Nanobody edits against a TusA-related sulfurtransferase

The surface covered by this nanobody (VHH) lay on one side of a TusA-related sulfurtransferase from Gammaproteobacteria. It ran from a short, charged helix near the N-terminus, through a loop, and onto neighbouring β-strands bearing both aromatic and charged side chains. All structures and changes in binding described here came from computation, and none was measured.

Target sequence: MFDEKSELQPDQCLDARGLACPLPLLRAKVALNGMQSGQLLYLVATDAGSQRDIARFAELAGHELLQAEEREGEFHYWLRKA

Starting nanobody: QVQLVESGGALVQPGGSLRLSCAASGFTRKILIARWYRQAPGKEREWVAGMMYPNGRTSYEDSVKGRFTISRDDARNTVYLQMNSLKPEDTAVYYCNVINNRSYWGQGTQVTVSS

Residues are numbered sequentially along each chain, not by an antibody numbering scheme, and every edit was made in the nanobody. Each round was built on and compared with the baseline, the best design up to that point.

Round 1. R35I, in CDR1, was predicted to destabilize the complex severely. Arg35 had hydrogen-bonded to the backbone of target Leu8 and Pro10, where the helix gives way to the loop. With isoleucine, the nanobody could not be placed reliably on the target. A short hydrocarbon side chain can neither reach as far nor donate hydrogen bonds, so the arginine probably served as an anchor. The starting design remained the baseline.

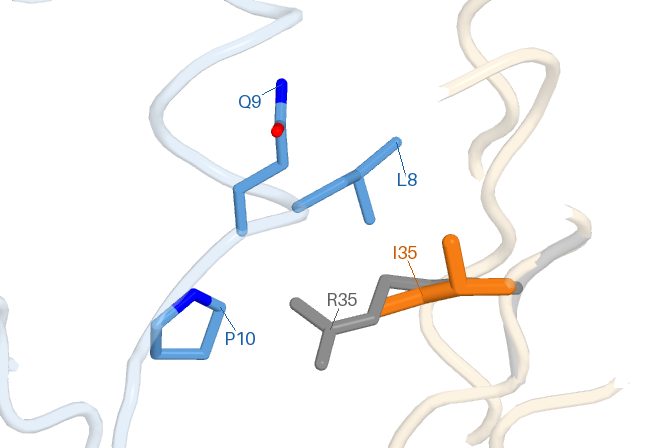
R35I near target Leu8, Gln9 and Pro10, overlaid on the baseline pose, with the old side chain in gray, the new one in orange and target residues in blue. Each close-up shows one of several predicted models, with close polar atoms joined by dashes; the text goes by what most predictions agree on, which may be fewer bonds.

Round 2. G50K and P54D, both in CDR2, brought a large predicted loss and were discarded. Gly50 had made only glancing contact with target Leu8, and Pro54 had rested lightly against target Arg17, Tyr42, Arg71, Glu74 and His76. No dependable pose emerged for the variant. Lysine may have crowded the space beside Leu8, or aspartate may have removed the rigidity that proline lent the loop, but the effects could not be separated.

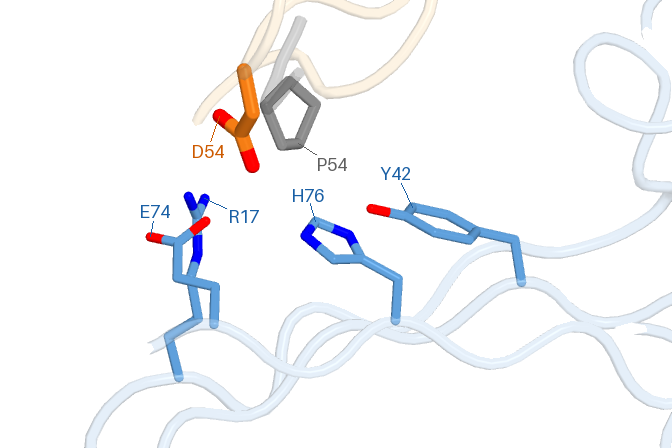
P54D overlaid on the baseline pose, with target Arg17, Tyr42, Glu74 and His76.

Round 3. R57F in CDR2 and N101L in CDR3 underperformed badly in silico, leaving the baseline unchanged. Arg57 had formed salt bridges with target Glu7 on the helix and Glu69 on a strand, whereas Asn101 had only brushed target Gln12 and Cys13. The variant's position on the target was uncertain. Removing a positive charge from between the glutamates was the more obvious explanation, although neither edit was tested alone.

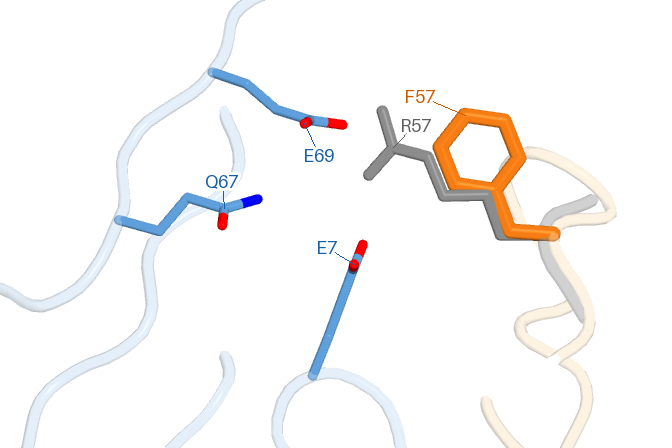
R57F overlaid on the baseline pose, with target Glu7, Gln67 and Glu69.

Round 4. With L32F in CDR1 and G50Y in CDR2, the modelled interface deteriorated sharply, and neither edit was kept. Leu32 had packed against target Cys13, Leu14, Asp15 and Tyr42, while Gly50 lay at the edge of target Leu8. The variant gave no trustworthy pose. Both edits introduced a rigid aromatic ring, and either might have been too bulky for the surfaces to meet.

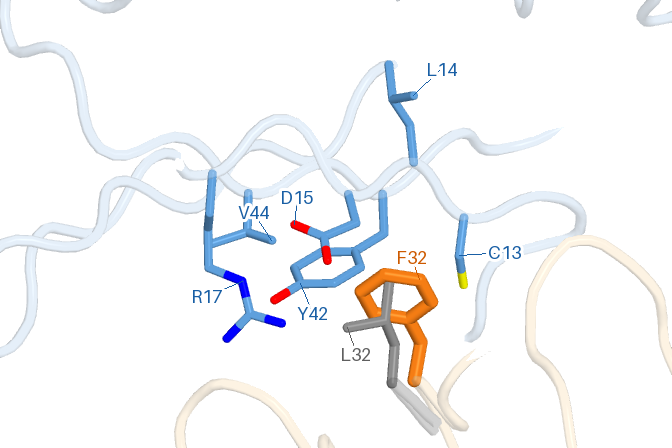
L32F with target Cys13, Leu14, Asp15, Arg17, Tyr42 and Val44.

Round 5. K30L, in CDR1, left predicted affinity essentially unchanged and was not adopted. Lys30 had sat close to the like charge of target Arg17. Leucine removed that pairing but only grazed target Asp15 and Arg17, and nanobody Leu32 lost its packing on target Tyr42. Either the repulsion had cost little, as is common for exposed, flexible side chains, or the lost packing offset its relief.

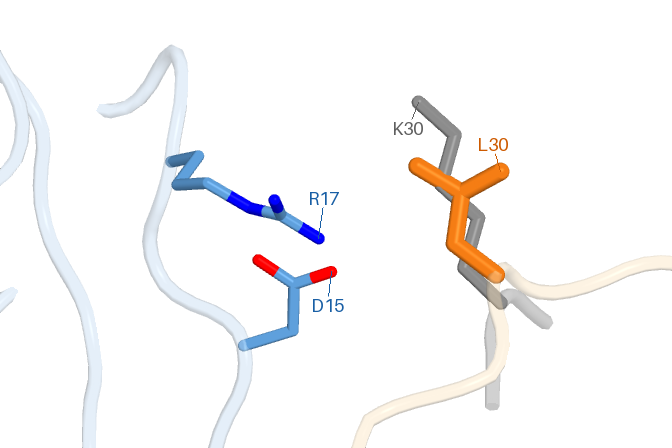
K30L with target Asp15 and Arg17.

Round 6. G50D and R57G, both in CDR2, made predicted affinity much lower, so the baseline stood. The edits put a carboxylate at a position next to target Leu8 and deleted the side chain that had bridged target Glu7 and Glu69. No convincing pose resulted. Making the nanobody more negative plausibly suited this acidic region poorly, though crowding at position 50 could also have contributed.

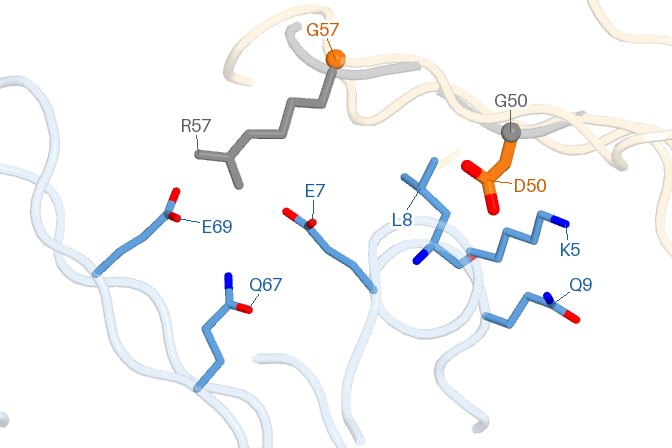
G50D and R57G overlaid on the baseline pose, with target Lys5, Glu7, Leu8, Gln9, Gln67 and Glu69.

Round 7. L32M, in CDR1, was predicted to stabilize the complex substantially and became the baseline. Methionine kept the packing on target Cys13, Asp15 and Tyr42 but gave up that on Leu14. Elsewhere, nanobody Pro54 settled onto target Tyr42, and nanobody Ile99 onto target Gln12. Nanobody Arg57 retained its salt bridges, although it stopped packing on target Glu7 and came near the like charge of target Arg71. The unbranched, flexible methionine may have fitted the strand surface more easily than leucine, letting the adjacent loops close in.

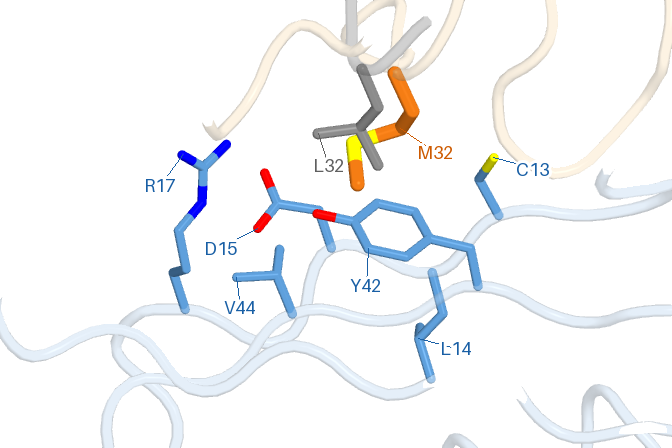
L32M with target Cys13, Leu14, Asp15, Arg17, Tyr42 and Val44.

Round 8. M52L, in CDR2, underperformed in silico and was set aside. Met52 had reached from target Glu7 and Leu8 on the helix to Tyr42 and Trp78 on the strands. The shorter leucine kept all of these except Glu7, against which nanobody Arg57 packed again. In CDR3, Ile99 lost its packing on target Gln12, and Asn100 lost a backbone hydrogen bond to target Cys13. The cost may therefore have come from a shift in how this particular baseline sat, extending well beyond the edited residue.

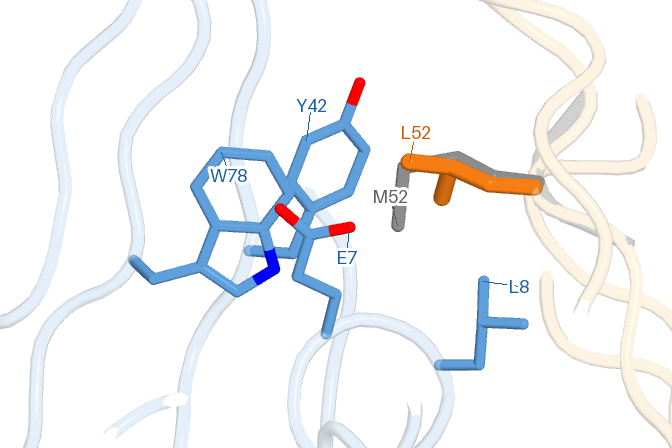
M52L with target Glu7, Leu8, Tyr42 and Trp78.

Round 9. M32K in CDR1 and S59L in CDR2 produced a steep predicted loss and were dropped. Met32 had lain on target Cys13, Asp15 and Tyr42, and Ser59 against target Glu4 on the helix. The variant could not be positioned with confidence. Lysine resembles methionine in shape, but its charge may have been costly to bury, even near Asp15. Leucine at position 59 might equally have crowded the helix.

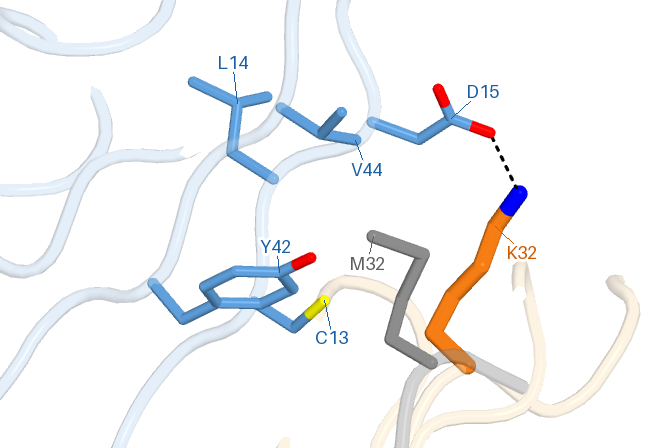
M32K with target Cys13, Leu14, Asp15, Tyr42 and Val44.

Round 10. I33M in CDR1 and R102S in CDR3 were predicted to destabilize the complex markedly, and the baseline was retained. Met33 added target Leu8 to the packing that Ile33 had made on Pro10 and Cys13, and nanobody Ser59 also reached Leu8. Ser102 had no persistent contact, whereas Arg102 had skimmed target Gln12. Nanobody Ile99 lost its packing on Gln12, and Asn100 its backbone hydrogen bond to Cys13. CDR3 appeared to have loosened, but these modest changes did not fully explain so large a loss.

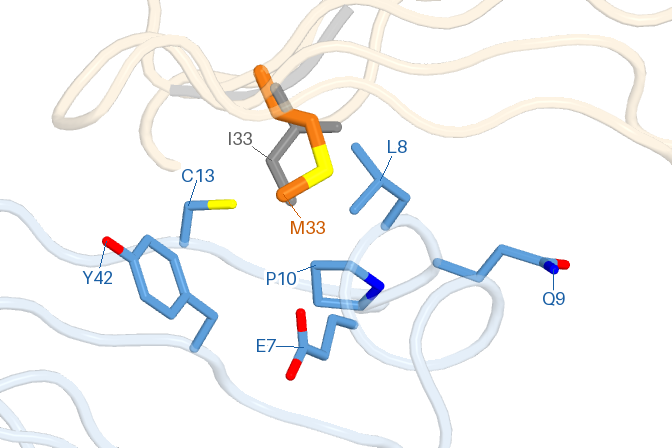
I33M with target Glu7, Leu8, Gln9, Pro10, Cys13 and Tyr42.

Round 11. With R57Y in CDR2 and N100A in CDR3, predicted affinity was far lower, and the pair was rejected. Tyr57 lay against target Met1 and Phe2 instead of pairing with Glu7 and Glu69. Ala100 kept only a faint contact with target Cys13, without the backbone hydrogen bond. Around the helix, nanobody Arg35 exchanged the Leu8 backbone for Gln9, framework Trp47 moved from Lys5 to Glu4, and Met52 from Glu7 to Phe2. This rearrangement suggested that Arg57 had helped hold the target's N-terminal segment in register, though N100A may have shared in the loss.

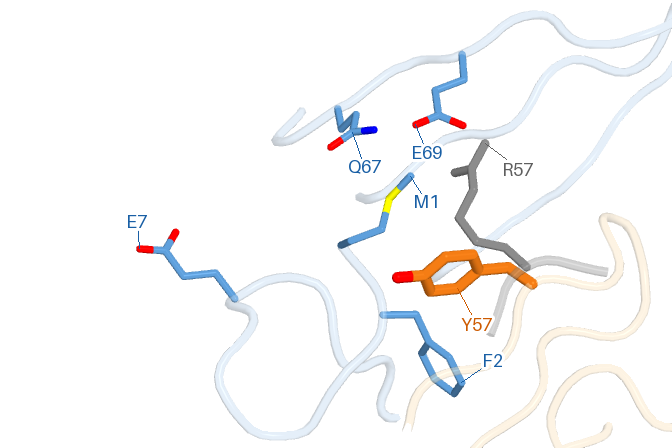
R57Y with target Met1, Phe2, Glu7, Gln67 and Glu69.

Round 12. M52L in CDR2 and N100Y in CDR3 outperformed the baseline in silico, and both were carried forward. Leu52 packed on target Tyr42 and Trp78, giving up the contacts of methionine with Glu7 and Leu8. Tyr100 made only slight contact with target Cys13, and the backbone hydrogen bond to that residue passed from position 100 to nanobody Asn101. Nanobody Lys30 also moved away from target Arg17. Since M52L alone had underperformed on the same baseline, the gain appeared to require N100Y, by itself or in combination. The edit may have changed how CDR3 lay along the target strand.

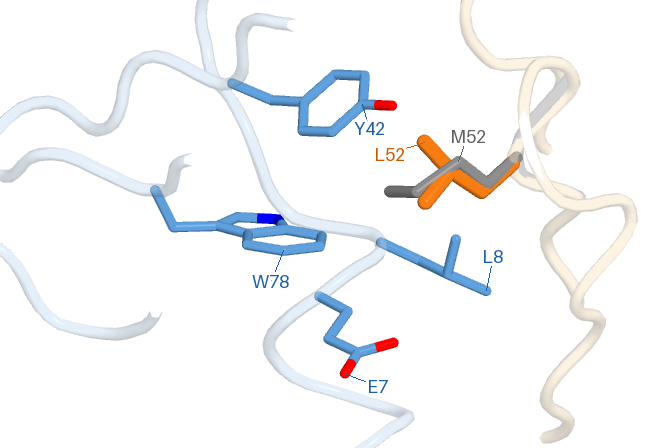
M52L with target Glu7, Leu8, Tyr42 and Trp78.

Round 13. R57Y in CDR2 and S103Y in CDR3 caused the modelled interface to deteriorate greatly, and neither was retained. Tyr57 stayed only loosely near target Glu7, Leu8, Glu69 and Arg71, and the salt bridges were gone. Ser103 had scarcely reached target Asp11, whereas Tyr103 packed on it and hydrogen-bonded to the Pro10 backbone. Nanobody Asn101, however, lost its backbone bond to target Cys13. The new loop contacts apparently could not make up for what was lost, most plausibly the charge pairing at position 57.

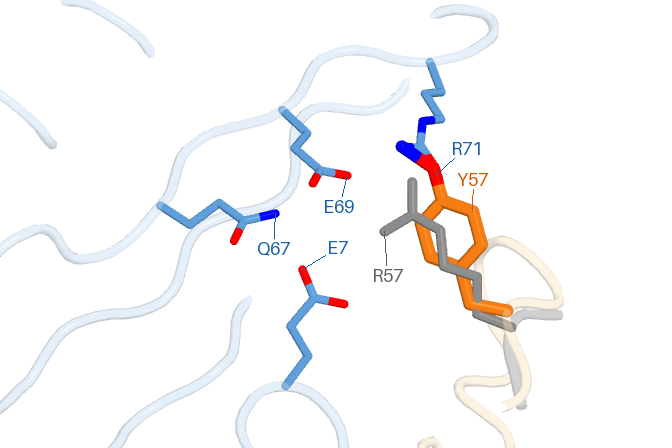
R57Y with target Glu7, Gln67, Glu69 and Arg71.

Round 14. I33L in CDR1 and S103Q in CDR3 gave a predicted gain and formed the new baseline. Leu33 preserved the packing on target Pro10 and Cys13 and extended it to Leu8. Gln103 lightly touched target Pro10 as well as Asp11. Leucine branches farther from the backbone than isoleucine and may have filled this nonpolar patch better. Yet Met33 had reached the same residues in round 10, so the added Leu8 contact did not guarantee a gain, and neither edit could be credited alone.

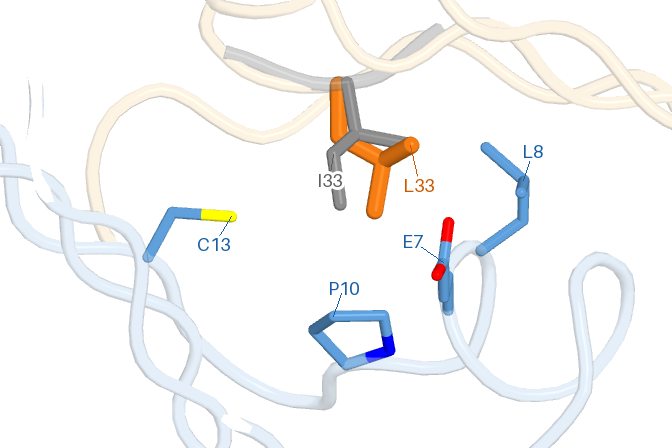
I33L with target Glu7, Leu8, Pro10 and Cys13.

Round 15. Y100D, in CDR3, performed about as well as the baseline in silico and did not replace it. Like tyrosine, aspartate only grazed target Cys13. Nanobody Ile99 lost its packing on target Gln12, and Asn101 its backbone hydrogen bond to Cys13, with no evident penalty. Thus neither the aromatic ring nor these CDR3 contacts seemed indispensable in this baseline, which cautioned against reading rounds 8, 10 and 12 through such contacts alone.

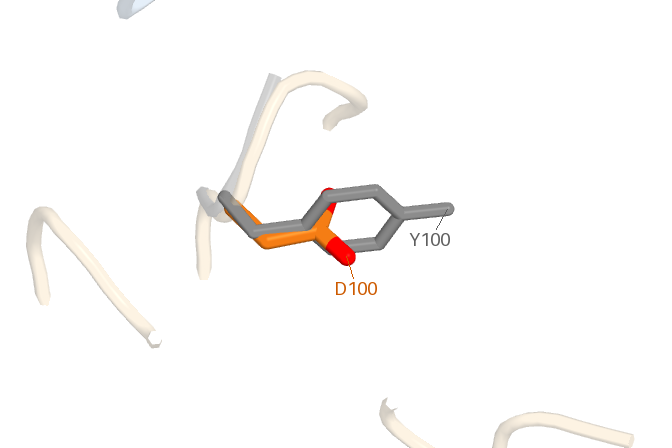
Y100D, with no target residue near enough to be drawn.

Round 16. N55G, in CDR2, lowered predicted affinity and was not kept. The backbone of Asn55 had hydrogen-bonded to target Arg71, whereas Gly55 was left with only a marginal contact. Glycine can make the same backbone bond in principle, so its extra flexibility probably let the loop drift from the necessary geometry.

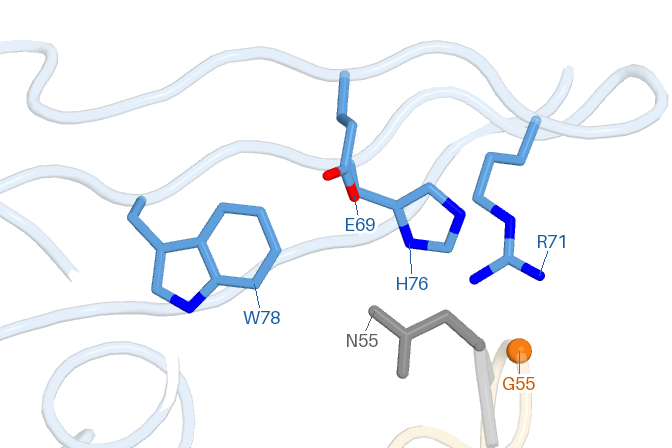
N55G with target Glu69, Arg71, His76 and Trp78.

The best design overall was that of round 14, carrying L32M, I33L, M52L, N100Y and S103Q. Its interface was modelled with confidence, and it far outperformed the starting nanobody in silico.

Final nanobody: QVQLVESGGALVQPGGSLRLSCAASGFTRKIMLARWYRQAPGKEREWVAGMLYPNGRTSYEDSVKGRFTISRDDARNTVYLQMNSLKPEDTAVYYCNVIYNRQYWGQGTQVTVSS

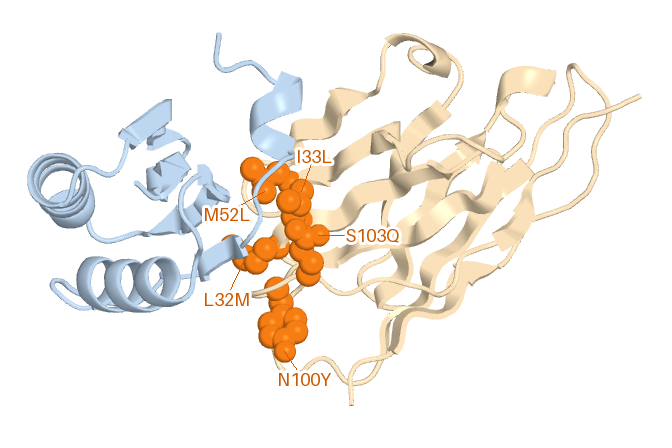
The whole final complex, with the target in pale blue, the nanobody in pale orange and side chains differing from the start as orange spheres.

Taken together, the predictions favored a nonpolar, aliphatic centre over target Leu8, Pro10, Cys13, Tyr42 and Trp78. Flexible methionine at nanobody position 32 gave the clearest single gain. Leucine served at positions 33 and 52, though only in designs with accompanying CDR3 edits. Nanobody Pro54 added packing on target Arg17, Tyr42 and Val44, and Ile99 on target Gln12 and Cys13.

Around that centre, the predictions favored specific polar partners: Arg35 for the backbone of target Leu8 and Pro10, Arg57 for target Glu7 and Glu69, and Asn55 to present its backbone to target Arg71. Framework Trp47 and Asp62 both met target Lys5, by packing and a salt bridge respectively, and Ser59 lay against the helix, though these roles were not tested individually. Positions 30 and 100 each tolerated a very different side chain.

The changes to avoid, by these predictions, were isoleucine in place of Arg35 and glycine at position 55. Replacing Arg57, enlarging Gly50, or putting a ring or a charge at position 32 also accompanied large predicted losses every time, although always alongside a second edit.